Modelled changes to a nanobody against a Synechococcus DUF1830 protein

The target is a DUF1830 domain-containing protein from an unclassified Synechococcus: MIECLYSNNSDKMVILKCIGERHFYREKVVMAHELFWFEAPSNSRLEIWKMSSQGQMLEVRADVSDYALNAETTSVKVA

The starting binder is a nanobody, numbered sequentially along its chain: QVQLVETGGGLVQPGGSLRLSCTASGFTVDDYFMNWVRQAPGKGLEWLSGISDGGGTTYYVDSVKGRFTISRDNAKNTLYLQMNSLQPDDTAVYFCARLDTSGDPWDNNRWYWGQGTQVTVSS

All structures and binding outcomes described here are computed predictions, not measurements.

The first mutant carries W106→L in the binder's CDR3, and the modelled interface deteriorates. In the starting design, W106 lies against target residues C18, R26, E27, K28, F36 and F38, and forms a hydrogen bond to the backbone of target E39. With leucine, the binder cannot be placed reliably on the target. Leucine is hydrophobic but has neither the broad ring nor the NH donor of tryptophan, which probably accounts for the loss. The starting sequence remains the working design.

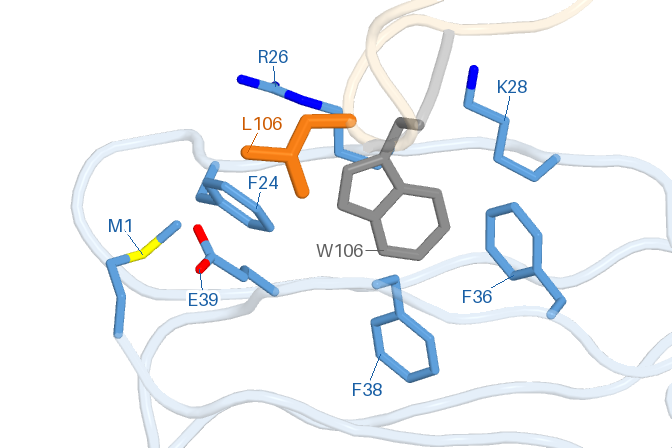
W106→L, with the old side chain in gray, the new one in orange, and target residues including R26, K28, F36, F38 and E39 in blue. In every panel, a dashed line is a polar contact in that particular model; the discussion ignores those that don't recur across predictions.

With Y59→N + W106→F, the modelled interface also deteriorates. Y59, in CDR2, normally forms a hydrogen bond to target E3 and rests against L69 and A71, and asparagine may be too short to do the same. Phenylalanine keeps an aromatic ring at 106, but a smaller one that cannot donate a hydrogen bond. No dependable complex is predicted, and either change could be responsible, so neither is kept.

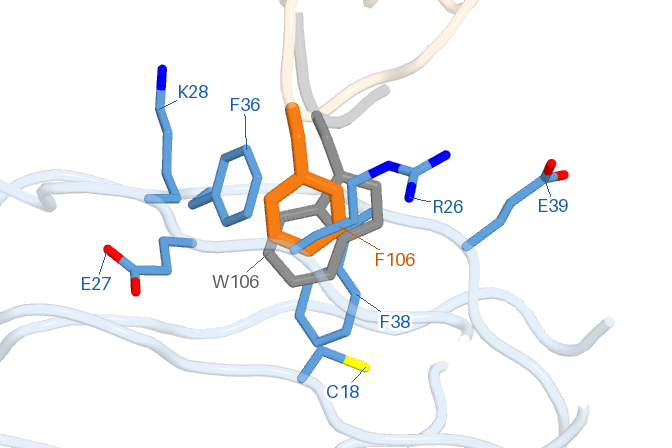
W106→F among target residues C18, R26, E27, K28, F36, F38 and E39.

D104→Y, in CDR3, causes the modelled interface to deteriorate. The aspartate forms a salt bridge with target R26, one of the residues surrounding the binder's W106. A bulky, neutral tyrosine cannot supply that charge pairing, a plausible reason why the mutant's position on the target becomes uncertain. D104 stays.

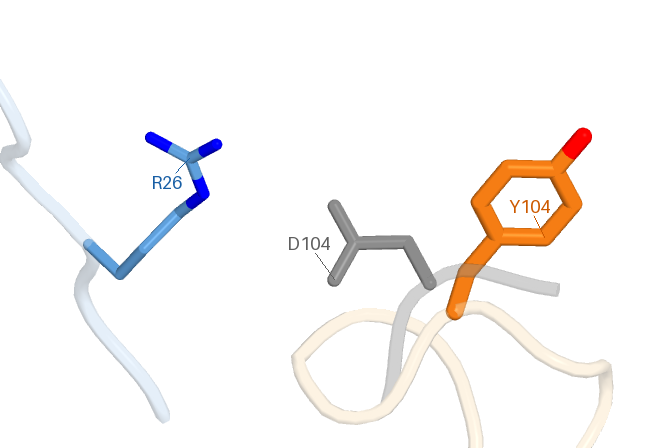
D104→Y beside target R26.

The modelled interface improves with T58→I, in CDR2. Both threonine and isoleucine make a main-chain hydrogen bond with the backbone of target E72, so the contacts do not explain the gain. Isoleucine keeps the β-branched shape that suits an extended backbone and adds nonpolar surface, though any benefit from this is conjecture. I58 enters the working design.

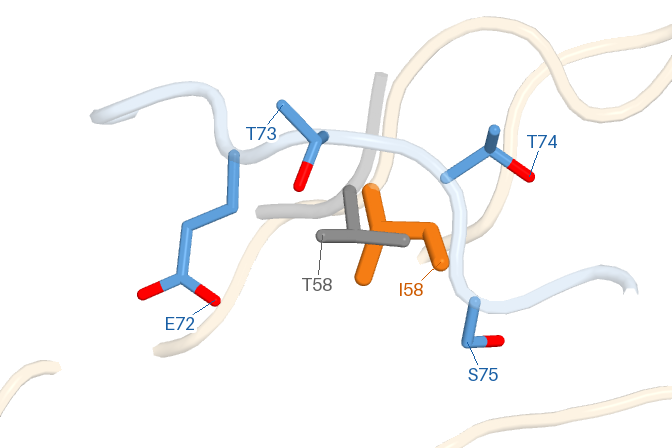
T58→I alongside target residues E72, T73, T74 and S75.

On this new background, N109→M makes the modelled interface deteriorate. N109, in CDR3, touches target F36 and W37 and forms a hydrogen bond to the backbone of W37. Methionine could in principle suit such aromatic neighbours, yet it gives no trustworthy binding arrangement. The missing amide is a likely cause, and the change is dropped.

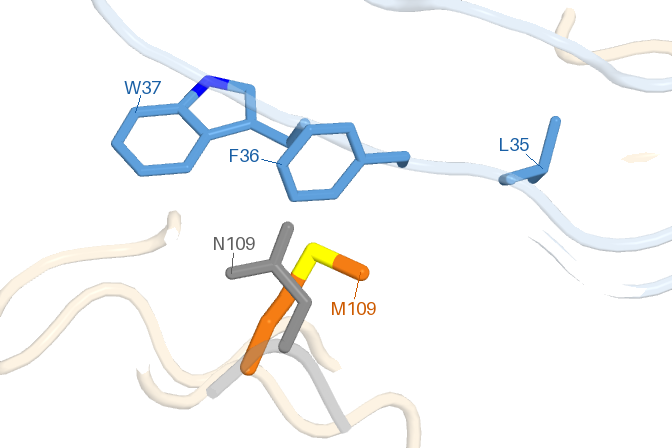
N109→M near target L35, F36 and W37.

When Y59→S + N109→L + W111→F are combined, the modelled interface deteriorates sharply. In the working design, W111 of CDR3 lies against target L5 and L35 and donates a hydrogen bond to the L35 backbone. Phenylalanine cannot make that bond, leucine cannot replace the amide at 109, and serine is probably too short to reach from 59 to target E3. The binder has no reliable placement, perhaps because these losses accumulate, although their shares cannot be separated. None is carried forward.

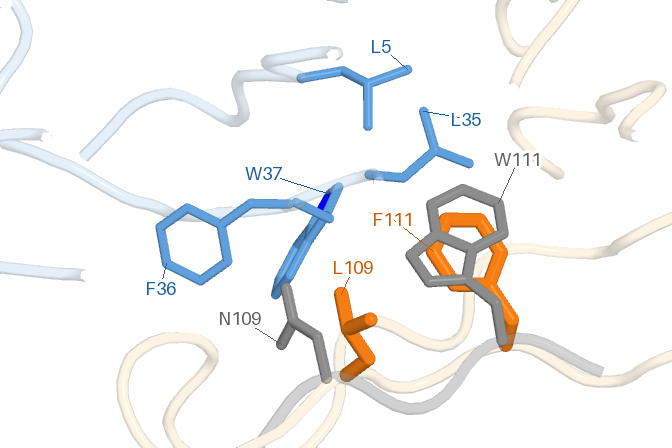
N109→L and W111→F with target L5, L35, F36 and W37.

T57→V + W106→E likewise brings a large deterioration of the modelled interface and is set aside. T57, in CDR2, touches target A71, and valine is close to it in size and shape. Glutamate at 106 is the more drastic change, putting a negative charge where a large ring lay against target C18, F36 and F38. It is the likelier cause, but the two changes are not tested apart, and the predicted complex is too uncertain to show new contacts.

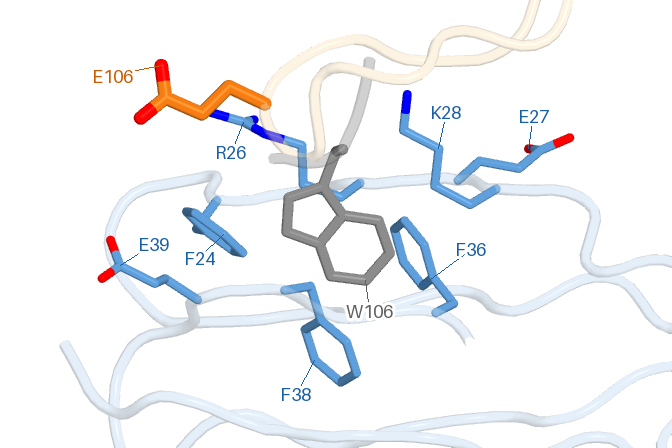
W106→E amid target residues including R26, E27, K28, F36 and F38.

The next mutant is N109→Q, and the modelled interface improves. Glutamine keeps the contacts with target F36 and W37 and the hydrogen bond to the W37 backbone, while elsewhere the binder's Y59 loses a contact with target N70. No new contact accounts for the gain, though the extra methylene may let the amide sit more comfortably. Set beside the result for methionine, which is of similar length, this suggests that the position needs its polar end group. Q109 is adopted.

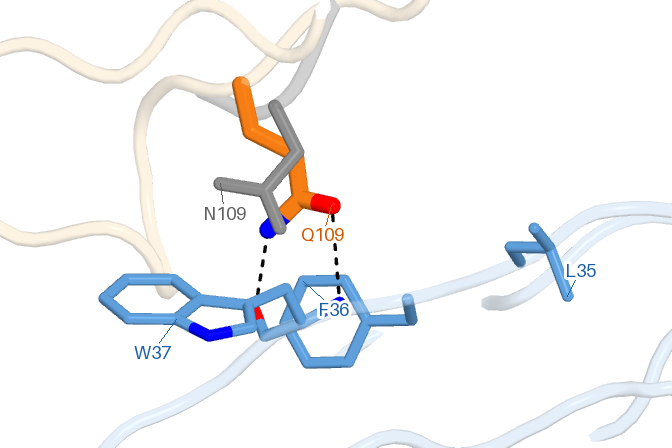
N109→Q next to target L35, F36 and W37.

Under F33→I + T57→K, the modelled interface improves again. At 33, in CDR1, isoleucine touches target W37 just as phenylalanine does. At 57, lysine preserves the contact with target A71 and adds a salt bridge to E3, the acidic residue already engaged by the binder's Y59. This new charge pair is the most evident explanation, although a contribution from I33 cannot be excluded. Both changes join the working design.

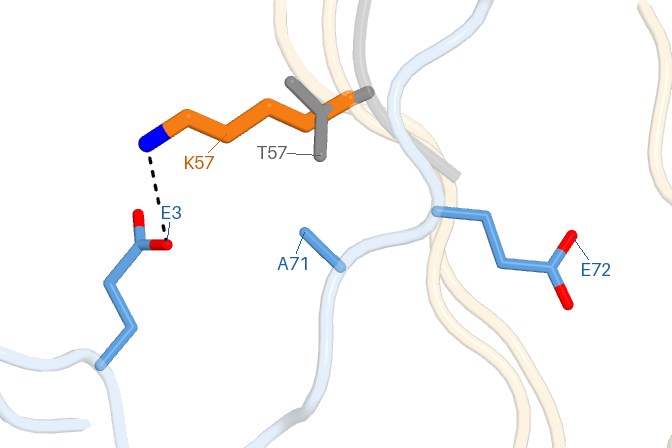
T57→K with target E3, A71 and E72.

The modelled interface deteriorates with Y59→H. Histidine still meets target L69 and picks up N70, but the hydrogen bond to E3 and the contact with A71 disappear, and the binder's K57 loses touch with A71 as well. The longer reach of tyrosine and its terminal hydroxyl appear to tie these parts of the target together in a way the smaller ring does not. Y59 is retained.

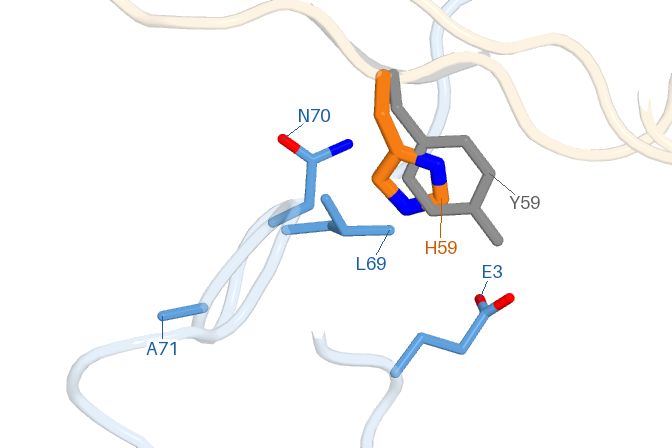
Y59→H among target E3, L69, N70 and A71.

T101→V, in CDR3, leaves the modelled interface essentially unchanged. Valine rests against target W37 as threonine does, while the binder's I33 loses its contact with that ring. Exchanging a hydroxyl for a methyl group seems to matter little here, and the working design keeps threonine.

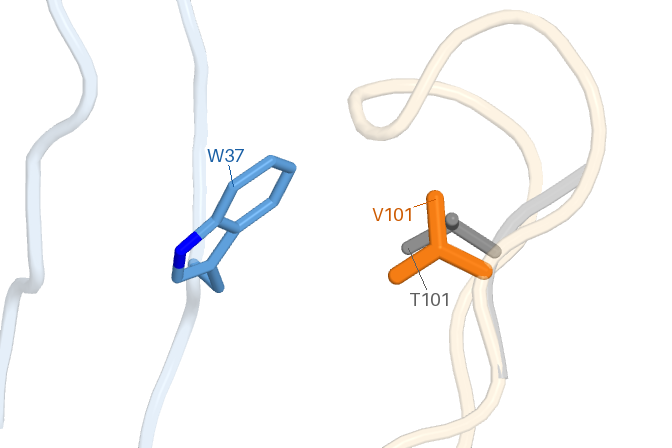
T101→V beside target W37.

With D53→S + T101→L + D107→L, the modelled interface improves. Neither position 53 in CDR2 nor position 107 in CDR3 makes a consistent contact with the target, before or after, and L101 only grazes target W37 where threonine lay against it. The contacts therefore offer no explanation. Removing two negative charges might suit a target surface bearing several glutamates, or might alter the loop conformations, but no single change can be credited. All three are carried forward.

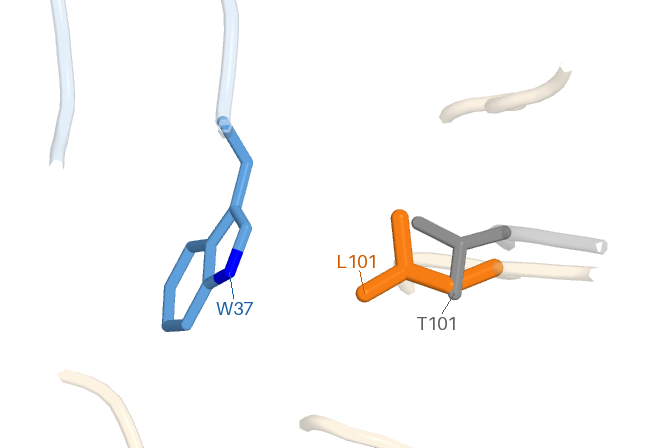
T101→L and target W37.

The CDR2 pair G55→E + K57→T makes the modelled interface deteriorate. In the working design, the backbone of G55 forms a hydrogen bond with target T74, whereas glutamate there has no lasting contact. Returning 57 to threonine removes the salt bridge to target E3 and leaves only a marginal contact with A71. The result fits a useful role for lysine, but each change costs an interaction and both may contribute. The pair is rejected.

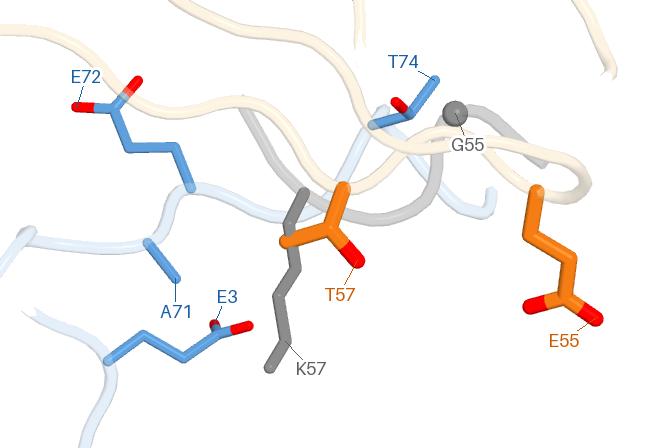
G55→E and K57→T with target E3, A71, E72 and T74.

For G55→V + L101→V + D104→T, the modelled interface deteriorates markedly. V55 loses the hydrogen bond to target T74 and merely brushes S75, while T104 gives up the salt bridge to target R26. The binder's neighbouring P105 shifts its contact from target E39 to F38. V101 makes fuller contact with target W37, and since valine was tolerated there earlier, suspicion falls mainly on the changes at 55 and 104. The working design stays as it is.

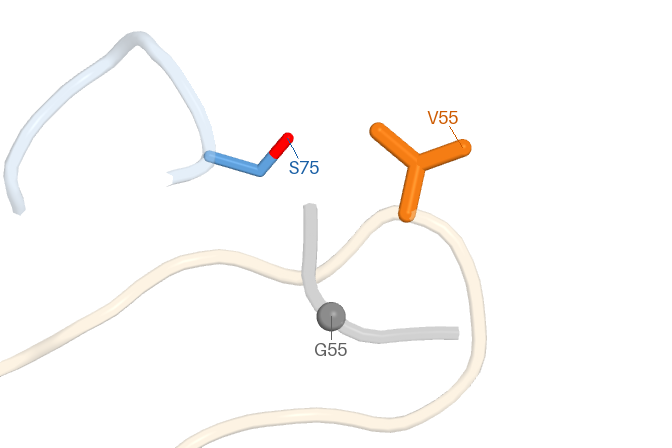
G55→V near target S75, with the previous binder superimposed on the mutant's pose.

A steep deterioration of the modelled interface follows K57→L + W111→D. Leucine cannot pair with the charge of target E3, and aspartate sets a short, charged group where tryptophan covered the nonpolar L5 and L35 of the target. Both changes look chemically ill suited, although without a credible predicted complex this is an inference from the old contacts alone. Neither is adopted.

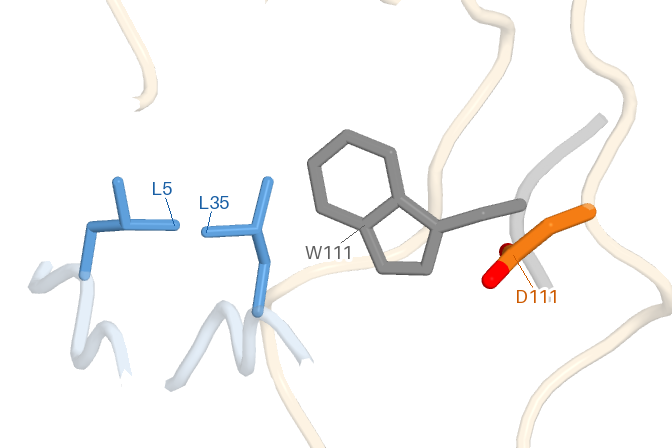
W111→D by target L5 and L35, with the mutant superimposed on the working design's pose.

The mutant I58→K + W106→V + Q109→V also makes the modelled interface deteriorate severely, and it is discarded. By this stage I58 touches target T74 in addition to its backbone bond with E72. Lysine could in principle keep the backbone bond, but valine can replace neither the broad ring at 106 nor the amide at 109. The binder's placement is unresolved, and the outcome agrees with earlier losses at these two CDR3 positions without isolating either.

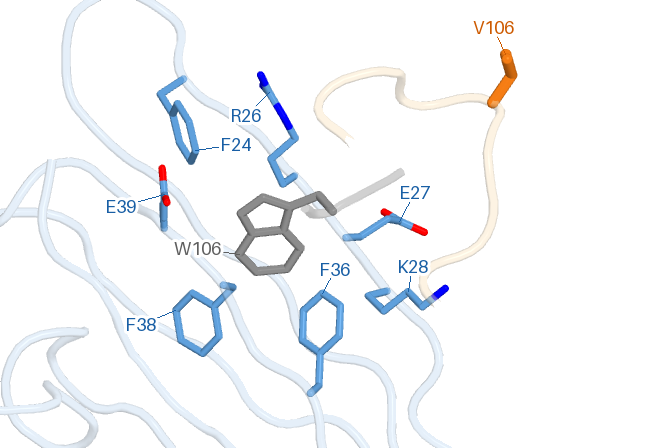
W106→V among target residues including R26, K28, F36 and F38, with the mutant overlaid on the working design's pose.

After I33→L + G56→R, the modelled interface is about the same. Leucine maintains the contact with target W37. In CDR2, G56 only skims target E72, T73 and T74, whereas R56 forms a main-chain hydrogen bond with the backbone of T74. That bond does not use the arginine's charge, and the pair yields no net gain, so it is not kept.

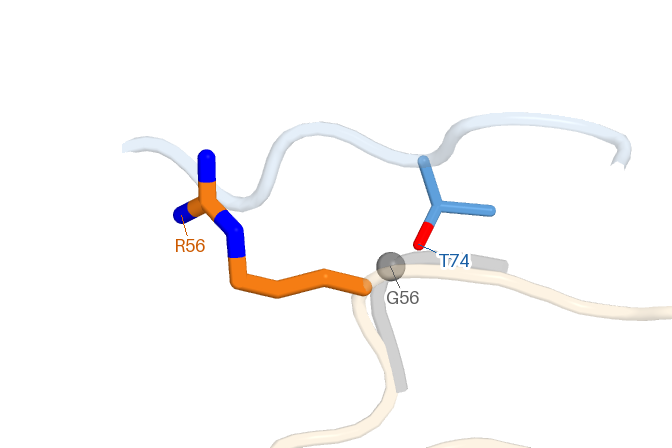
G56→R beside target T74.

The best design overall is thus the working design carrying F33→I + D53→S + T57→K + T58→I + T101→L + D107→L + N109→Q. Its modelled interface is greatly improved over the start and is predicted with confidence.

Its sequence is: QVQLVETGGGLVQPGGSLRLSCTASGFTVDDYIMNWVRQAPGKGLEWLSGISSGGGKIYYVDSVKGRFTISRDNAKNTLYLQMNSLQPDDTAVYFCARLDLSGDPWLNQRWYWGQGTQVTVSS

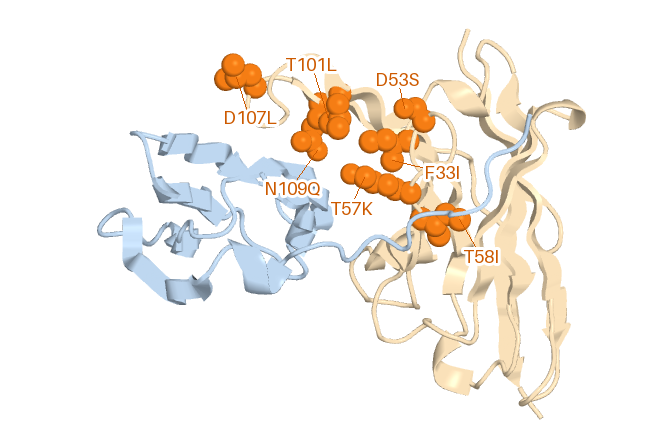
The whole final complex, with the target in pale blue, the binder in pale orange, and side chains that differ from the start as orange spheres.

Against this target, the predictions favor a CDR3 that combines broad nonpolar contact with hydrogen bonds to the target's backbone. Tryptophan is preferred at 106, where it covers the patch around target C18, F36 and F38 and bonds to E39. Position 109 suits an amide, glutamine more than asparagine, directed at the backbone of target W37, and position 104 suits an acidic residue facing target R26. W111 covers target L5 and L35, although the evidence for keeping it comes only from combined changes. The binder's framework residues V37, W47 and W113, which are never varied, extend this nonpolar contact across target L35, L5 and L69.

In CDR2, the predictions favor lysine at 57 and tyrosine at 59, both engaging target E3, with isoleucine at 58 and probably glycine at 55 along the target's E72 to T74 loop. Binder positions 33 and 101, beside target W37, appear to accept several side chains of moderate size. The predictions disfavor shrinking W106 or Y59, replacing the amide at 109 with a nonpolar group, and removing the charge at 104. Mutants that lose the lysine at 57, or put an acidic residue in place of W106 or W111, also fare poorly in every combination modelled.